Q: The target is a bacterial DUF86 domain-containing protein: MTLKEKVSRKLENLKEYVGYLKGYQSRTIEDLKRDPTLRGAVERYLHLSAECVIDVAEIMISELSLRKPEEYKESIDILGEVGIIPDEFAFHFSPVAGFRNILVHEYAKIDLAEVHRHLQKDLGDFEKFSKYIIDYLNKIT

The starting binder is a nanobody, numbered sequentially along its chain: QLQLVESGGGLVQAGGSMRLSCAASRNIDDMKAGWHRQAPGKQRELVAKITGDTTTVADSVKGRFTISRDNTKNTVYLQMNSLKVEDTAVYYCAAVDNSPFGSYWGQGTQVTVSS

Computed backbone of the complex, before any changes:
């Protein structure tokens, strides 16, 4: 598969997961507390969305022979440094990589208030990321 | 839970030098830190960042600005040399940790470069 085909498939998955998350935005933090199935779905799709972002960044770093990251969050920074996404956005968005790690290390102790805040406030950043990547790939092809 | 306080801004003549300081209320050795600026009527832009020992500066300031930190003082610095009028802006310190929500910003310090 070409670079554009690999990345587009990941971005289609990201769009799907963000779509599900938008469906949960009407729910309150109290809803998340009392409904473990709802909580699990929100956490899962936030995690899957973050994985898509990191996977896209890693694919682009590899295929474009960019510098190697030493940490998860550096993958986003590298895209900013080379102008694939705006550098100011990369600085702000790079914490999304840490969201990938929450489920691995502190599974039973995830801060529910933070999960709910991401659900309410940060889905637009996933959409911006997708747009920047698509715009870049269209420009180079 | 983390406070960042910028200092060192002010008025300087073009061609001059100035050092900005960003004091953190706790240890930030494991965090990415950066300096951003916003000139009147422009979008905020990343000027320099430091992660561990790795530093990066924006093309517009390459060769003129250097970011560094002193872990014993929990302080991040921006050394600005060969200042130009177009460097006039409010400069903000920011730090980011590995938490998905750990982004922290200072209040900003004004830098004015006169011709």
């Amino acid at each position: 598969m070409t670079l554009k085909e690999k990345v587009s498939r990941k971005l289609e998955n990201l769009k799907e997961y963000v779509g599900y998350l938008k469906g949960y935005q009407s729910r309150t933090i109290e809803d998340l507390k009392r409904d473990p199935t709802l909580r699990g779905a929100v956490e899962r799709y936030l995690h899957l969305s973050a994985e898509c972002v990191i996977d896209v960044a890693e694919i682009m770093i590899s295929e474009l022979s960019l510098r190697k990251p030493e940490e998860y969050k550096e993958s986003i920074d590298i895209l900013g440094e080379v102008g694939i996404i705006p550098d100011e956005f990369a600085f702000h968005f790079s914490p999304v990589a840490g969201f990938r790690n929450i489920l691995v290390h502190e599974y039973a102790k995830i801060d529910l208030a933070e999960v709910h805040r991401h659900l309410q406030k940060d889905l637009g950043d996933f959409e911006k990321f997708s747009k920047y990547i698509i715009d870049y790939l269209n420009k180079i092809t | 839970q983390l406070q960042l306080v910028e200092s060192g801004g002010g008025l300087v003549q073009a061609g001059g030098s100035m050092r900005l300081s960003c004091a953190a209320s706790r240890n930030i050795d494991d965090m990415k830190a950066g300096w951003h600026r916003q000139a009147p009527g422009k979008q905020r832009e990343l000027v320099a960042k430091i992660t561990g020992d790795t530093t990066t500066v924006a093309d517009s300031v390459k060769g003129r600005f250097t970011i560094s930190r002193d872990n014993t003082k929990n302080t991040v610095y921006l050394q600005m040399n060969s200042l130009k009028v177009e460097d006039t802006a409010v400069y903000y310190c920011a730090a980011v940790d590995n938490s998905p929500f750990g982004s922290y910003w200072g209040q900003g310090t004004q830098v004015t470069v006169s011709s």

A: All structures and effects on binding here are computed rather than measured, reflecting how a predicted interface is judged.

Q: What does the first round's swap, p.Phe101Trp in the binder's CDR3 loop, do?

A: The modelled interaction stays about the same. Phenylalanine lies against target Phe99 and His118, while the larger tryptophan meets Arg117, His118 and Lys121. It seems to trade one surface for another, and the starting sequence remains the best design so far.

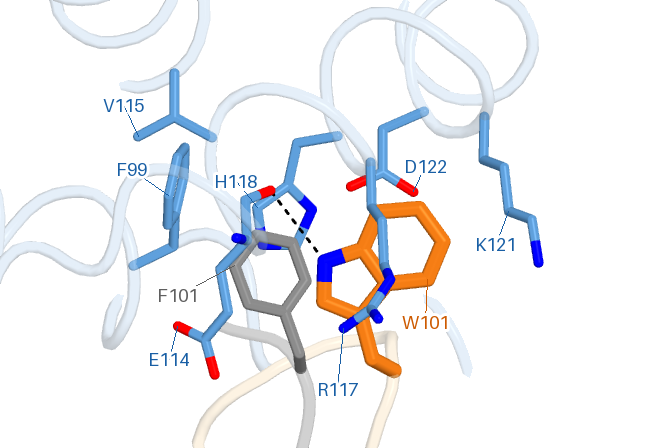
Close-up of p.Phe101Trp, with the old side chain gray, the new one orange and target residues, including Phe99, Arg117, His118 and Lys121, blue. Dashes in these pictures mark polar contacts in a single prediction; the text follows the consensus of the predictions, so the two can differ.

Q: And p.Ser103Thr, further along CDR3?

A: There is no real change in predicted binding. Serine has no consistent partner on the target, and threonine, with its extra methyl group, only grazes target Phe91 and His92. The swap is not kept.

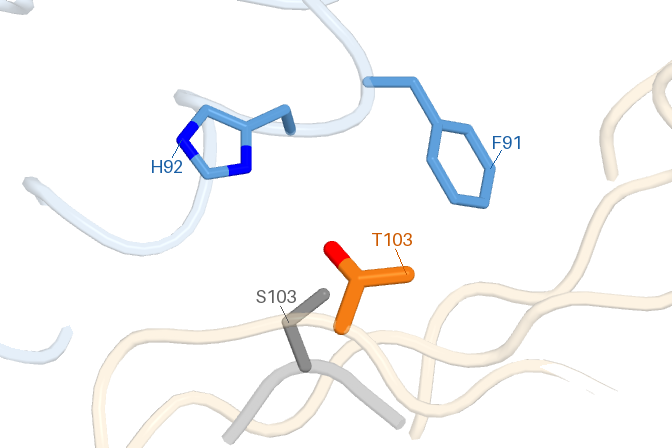
The p.Ser103Thr swap with target Phe91 and His92.

Q: What about putting a charge into that loop with p.Pro100Glu?

A: The modelled interaction holds level. Proline rests against target Phe99 and Ile102, with a backbone hydrogen bond to His118, whereas glutamate merely brushes Pro95 and Ile102. Proline stays, though its contacts apparently contribute little.

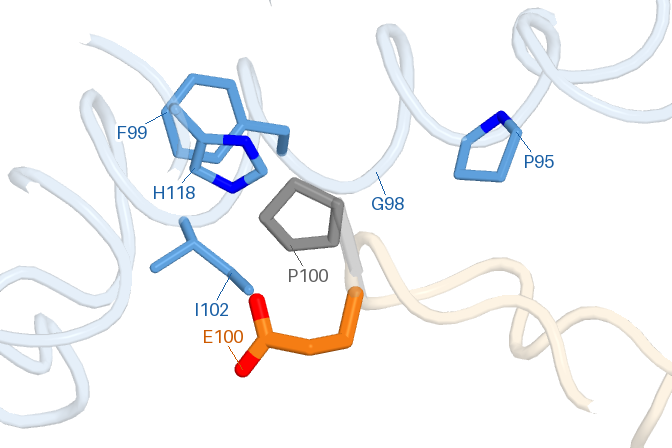
The p.Pro100Glu swap with target Pro95, Phe99, Ile102 and His118.

Q: How does p.Val96Phe, near the start of CDR3, fare?

A: The modelled interaction gets far weaker. Valine sits against target Phe91 and Pro95; with phenylalanine, the binder cannot be placed reliably. The ring may be too bulky for this spot, but there are no dependable new contacts to confirm that. Valine is retained.

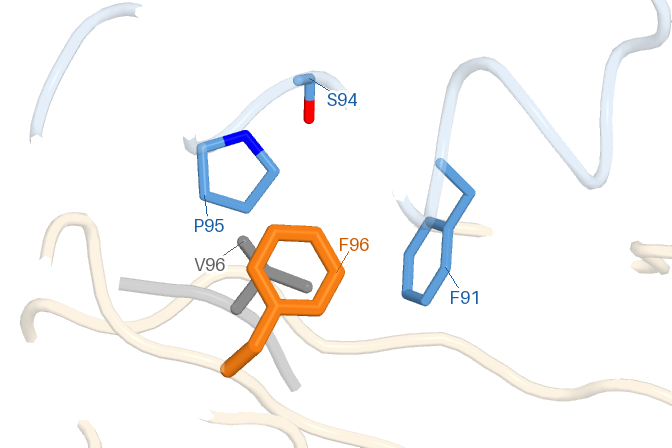
View of p.Val96Phe with target Phe91, Ser94 and Pro95.

Q: What happens in CDR1 with p.Met31Trp?

A: Predicted binding is essentially unchanged, so methionine stays. It only skims target Lys73, and tryptophan finds no lasting contact, which suggests that this position is peripheral.

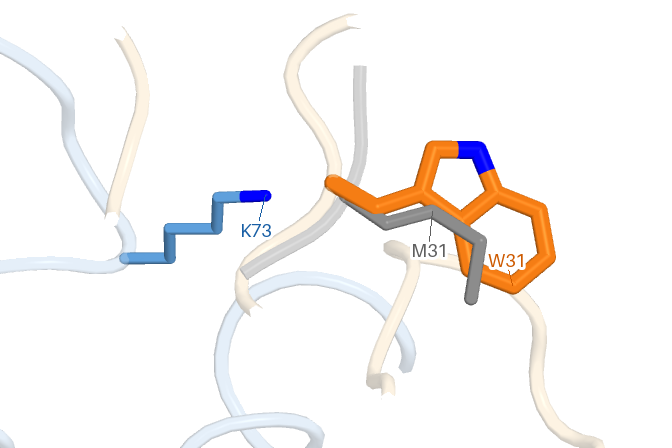
View of p.Met31Trp with target Lys73.

Q: Back in CDR3, what comes of p.Phe101His?

A: This round leaves the modelled interaction about where it was. The polar histidine ring touches and hydrogen-bonds to target Glu114, replacing phenylalanine's contacts with Phe99 and His118. Binder Pro100 also gains a backbone hydrogen bond to target Arg117. Gains and losses may cancel, and the swap is set aside.

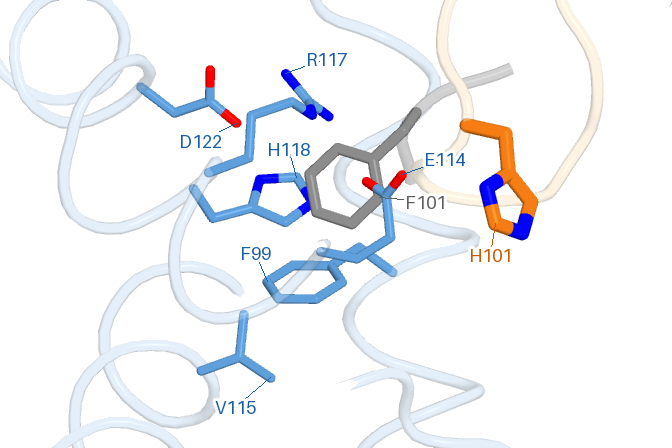
Close-up of p.Phe101His with target Phe99, Glu114, Arg117 and His118.

Q: And p.Ser99Tyr in the same loop?

A: The computed strength hardly moves. Serine lightly touches target Pro95, while tyrosine reaches Phe99 and Ile102 and hydrogen-bonds to the Asp111 backbone. Binder Ser103 adds a hydrogen bond to target His92. The contacts do not explain why these additions bring no benefit, and serine stays.

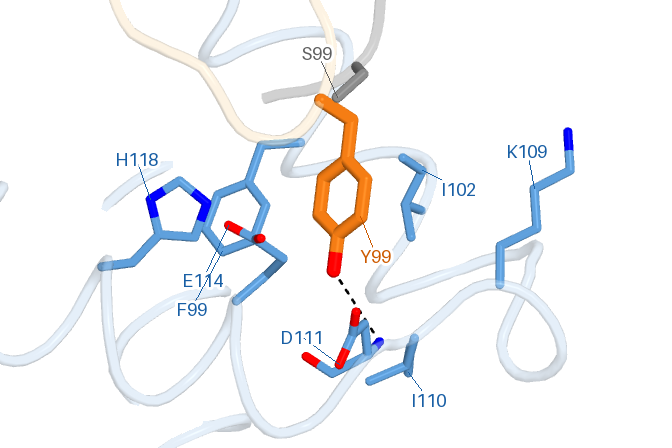
Close-up of p.Ser99Tyr with target Phe99, Ile102 and Asp111.

Q: What does tyrosine do one position along, in p.Pro100Tyr?

A: The modelled interaction gets stronger, making this the best design so far. Like proline, tyrosine contacts target Phe99. It gives up Ile102 but lies against Asp111, Glu114 and His118, and hydrogen-bonds to the Asp111 backbone.

Its neighbours gain too: binder Ser99 forms a backbone-to-backbone hydrogen bond with target Phe99, and binder Phe101 now makes a backbone hydrogen bond to target His118. Tyrosine offers a broad ring with a polar tip, and removing proline's rigidity may also help the loop settle.

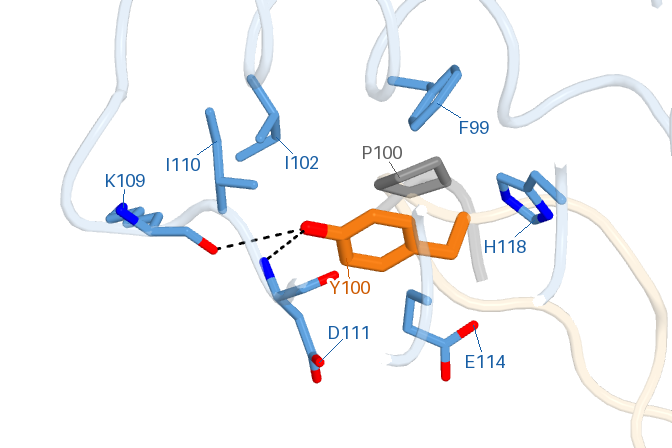
The p.Pro100Tyr swap with target Phe99, Asp111, Glu114 and His118.

Q: With Tyr100 carried forward, what does p.Ala33Phe in CDR1 do?

A: It makes little difference to predicted binding and is not adopted. Either side chain only grazes target Phe91. Binder Val96 gains contact with target His92, while binder Leu46 loses its backbone hydrogen bond to target Glu88, perhaps an even exchange.

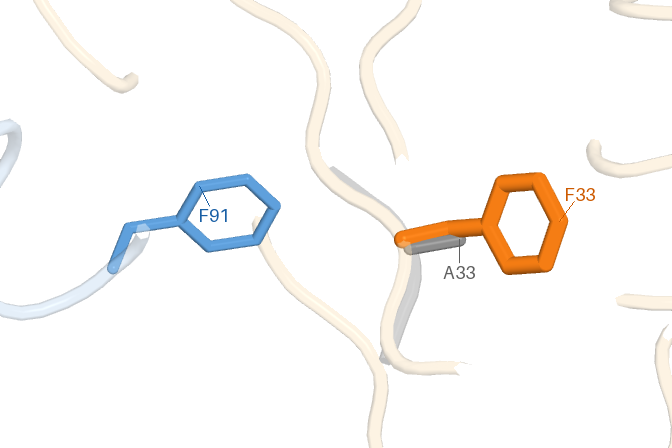
The p.Ala33Phe swap with target Phe91.

Q: How about p.Asn98Tyr in CDR3?

A: The modelled interaction weakens. Asparagine just brushes target Pro95 and Gly98, whereas tyrosine leans on Lys73 and Ser94 and hydrogen-bonds to Asp77. Binder Lys32 and Lys49 gain contacts as well. However, binder Ser99 loses its backbone bond to target Phe99 and its contact with Ile102, and binder Tyr100 leaves target Phe99. The new ring plausibly pulls the loop from a better arrangement, so asparagine stays.

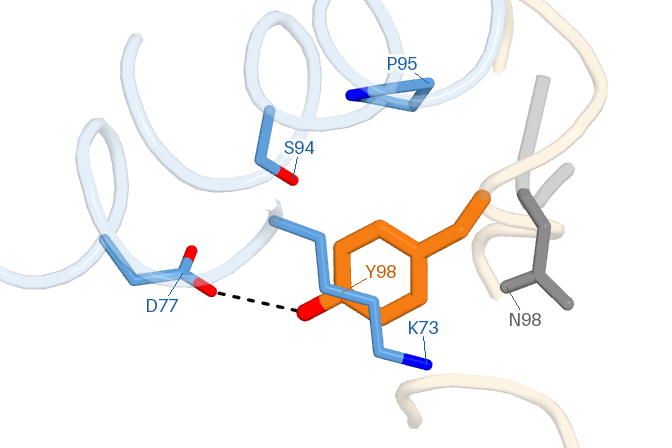
View of p.Asn98Tyr with target Lys73, Asp77, Ser94 and Pro95.

Q: What is the effect of p.Phe101Lys?

A: Predicted binding is about as strong as before. In the best design so far, Phe101 now nestles among target Phe93, Pro95, Val96, Phe99, His118, Asp122 and Phe126. Lysine instead forms a salt bridge with target Glu114. Binder Tyr100 shifts onto target Phe93, Pro95 and Val96, losing its bond to Asp111, and binder Ser99 loses its backbone pairing. Tyrosine may be covering for the missing ring. Phenylalanine is kept.

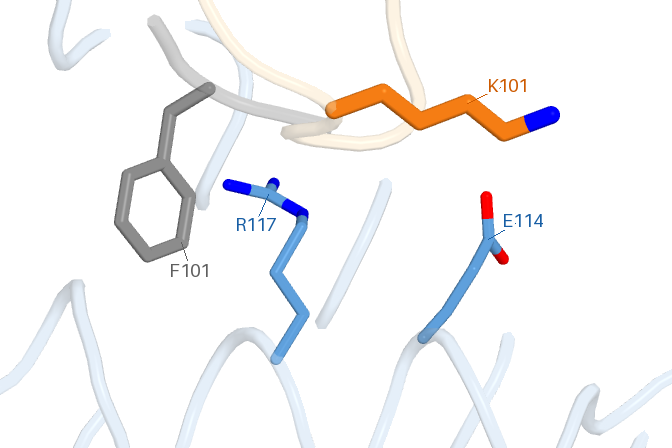
Close-up of p.Phe101Lys with target Glu114 and Arg117, the old binder overlaid on the new pose.

Q: And p.Ala94Tyr, at the base of CDR3?

A: That makes the modelled interaction much weaker. Alanine sits against target Phe91; tyrosine touches both Phe91 and His92. Despite gains elsewhere, including a salt bridge from binder Lys49 to target Asp87, the framework loses ground. Binder His36 leaves target Phe91, binder Leu46 leaves target Asp87, and binder Arg44 loses its salt bridge to target Glu88. The large ring probably disturbs a close fit, and alanine remains.

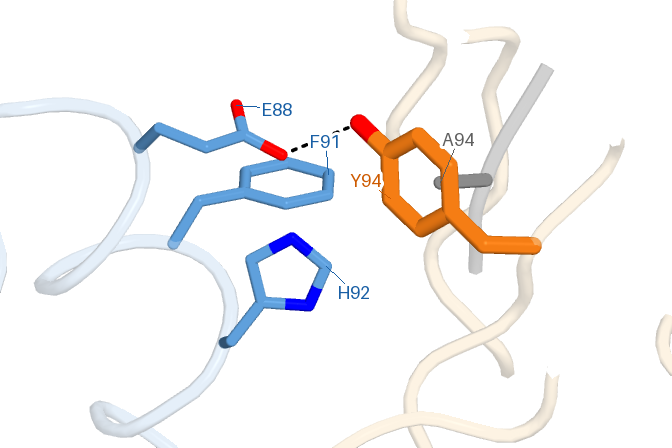
View of p.Ala94Tyr with target Glu88, Phe91 and His92.

Q: Where does p.Val96Lys lead?

A: To a far weaker modelled interaction, so it is dropped. Lysine keeps valine's contacts with target Phe91 and Pro95 and adds contact and hydrogen bonds with His92, so the contacts alone do not explain the loss. Burying a charge may be costly. Since phenylalanine also fares badly, the site seems to prefer a compact, nonpolar side chain.

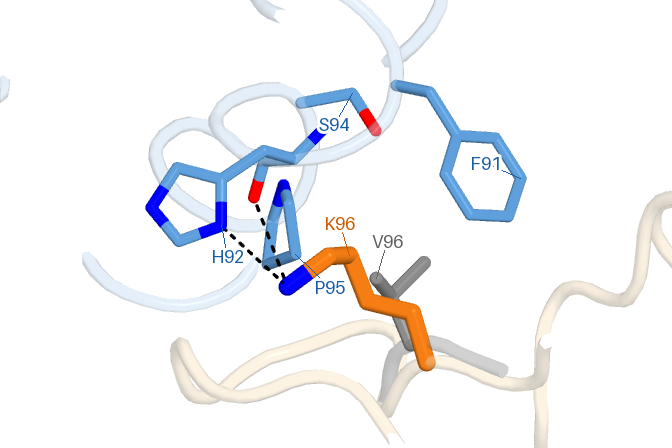
The p.Val96Lys swap with target Phe91, His92 and Pro95.

Q: What does the round with p.Ser99Asn show?

A: The modelled interaction strengthens, and this becomes the best design so far. Asparagine preserves serine's backbone pairing with target Phe99 and its contact with Ile102, while also reaching Gly98. The somewhat longer side chain may fill spare room without displacing the loop.

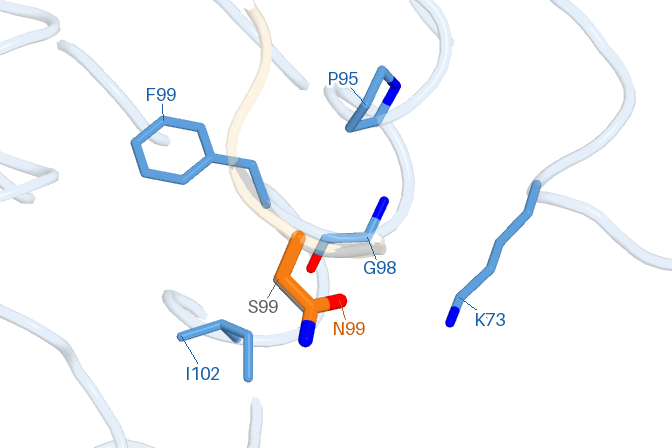
Close-up of p.Ser99Asn with target Gly98, Phe99 and Ile102.

Q: With Asn99 and Tyr100 in place, how does p.Phe101Ile do?

A: Predicted binding gets weaker. Isoleucine retains much of phenylalanine's surroundings, including backbone hydrogen bonds to target Arg117 and His118, but misses Pro95 and Phe99. Binder Tyr100 no longer rests against target Asp111, and target His92 loses its backbone bond with binder Gly102 and its packing with binder Ser103. A smaller, branched side chain may support this loop arrangement less well, so the ring stays.

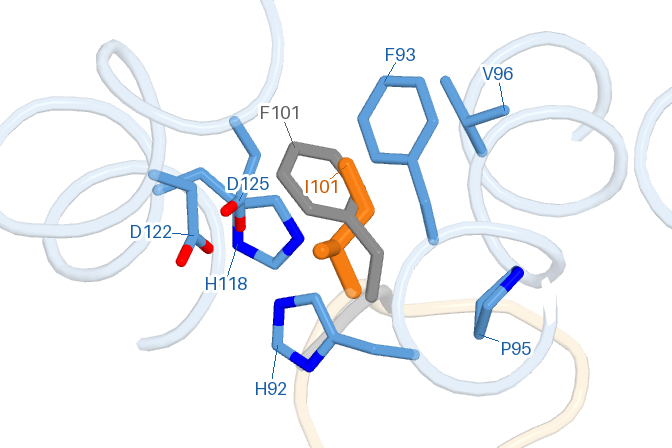
View of p.Phe101Ile with target Phe93, Pro95, Val96 and His118.

Q: What about p.Tyr100Asp?

A: The modelled interaction becomes far weaker, and the swap is discarded. Tyrosine's contacts with target Phe99, Asp111, Glu114 and His118 give way to a salt bridge with Arg117, which leaves aspartate near the similarly charged Glu114. Binder Asn99 and Phe101 also lose their backbone hydrogen bonds to the target. Both the missing ring and charge repulsion could contribute.

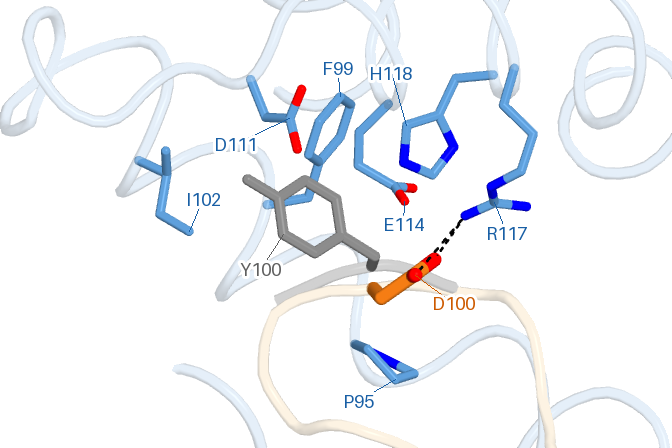
The p.Tyr100Asp swap with target Phe99, Asp111, Glu114 and Arg117.

Q: And an uncharged residue there, with p.Tyr100Thr?

A: Predicted binding is again much weaker. Threonine only skims target Pro95, Glu114, Arg117 and His118. Binder Asn99 loses its contact with target Gly98 and its bond to Phe99, while binder Phe101 loses its bond to target Arg117. No charge is introduced, which points to the missing tyrosine as the shared problem in these two rounds. Tyr100 stays.

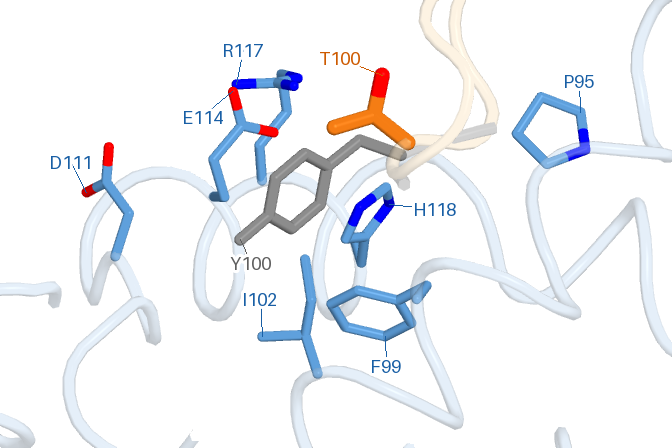
Close-up of p.Tyr100Thr with target Pro95, Glu114, Arg117 and His118.

Q: What follows from p.Asn99Ile?

A: The modelled interaction is about equally strong. Isoleucine loses the contact with target Gly98 but maintains the backbone pairing with Phe99 and the contact with Ile102. Asparagine is retained, although neither its amide nor its reach to target Gly98 appears essential.

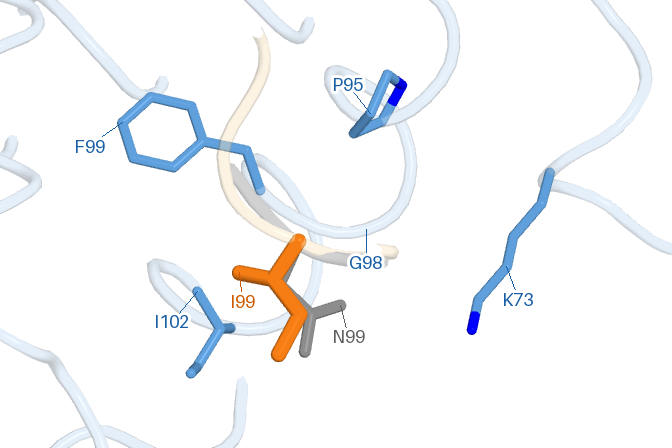
View of p.Asn99Ile with target Gly98, Phe99 and Ile102.

Q: Which design is best overall?

A: The one carrying p.Ser99Asn and p.Pro100Tyr. Its modelled interaction is far stronger than the starting design's, and its interface is predicted with confidence.

Its sequence is: QLQLVESGGGLVQAGGSMRLSCAASRNIDDMKAGWHRQAPGKQRELVAKITGDTTTVADSVKGRFTISRDNTKNTVYLQMNSLKVEDTAVYYCAAVDNNYFGSYWGQGTQVTVSS

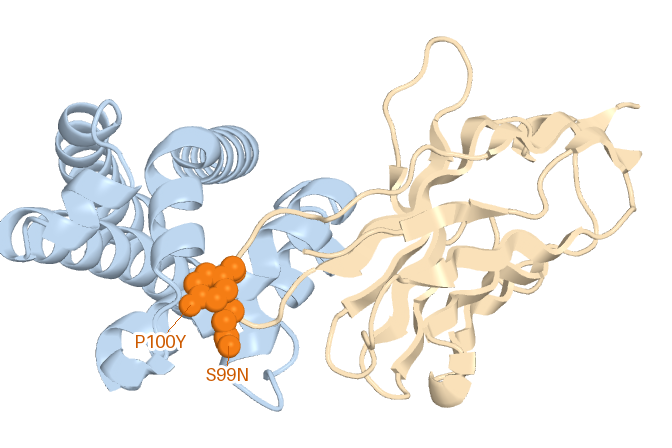
The whole final complex, with the target pale blue, the binder pale orange and the side chains that differ from the start as orange spheres.

Q: So what does this target want from a binder?

A: The predictions favor a close fit around target Phe91, with a small residue at binder position 94 and a compact, nonpolar one at 96. Binder Lys32, His36, Leu46 and Lys49 also surround that ring. The lysines form salt bridges with target Asp77, binder Arg44 pairs with target Glu88, and binder Gly102, Ser103 and Trp105 meet target His92. Of these supporting positions, only 103 is varied, so their importance is inferred from the structure.

In the middle of CDR3, the predictions favor tyrosine at 100, spanning target Phe99, Asp111, Glu114 and His118. Position 99 suits asparagine or isoleucine, with its backbone paired to target Phe99. Phenylalanine at 101 fits the largely hydrophobic patch around target Phe93, Val96 and Phe126 better than isoleucine, though other residues are tolerated there in earlier designs.

They disfavor bulk at 94, bulk or positive charge at 96, short polar replacements for Tyr100, and new contacts that come at the expense of the loop's backbone hydrogen bonds, as with tyrosine at 98.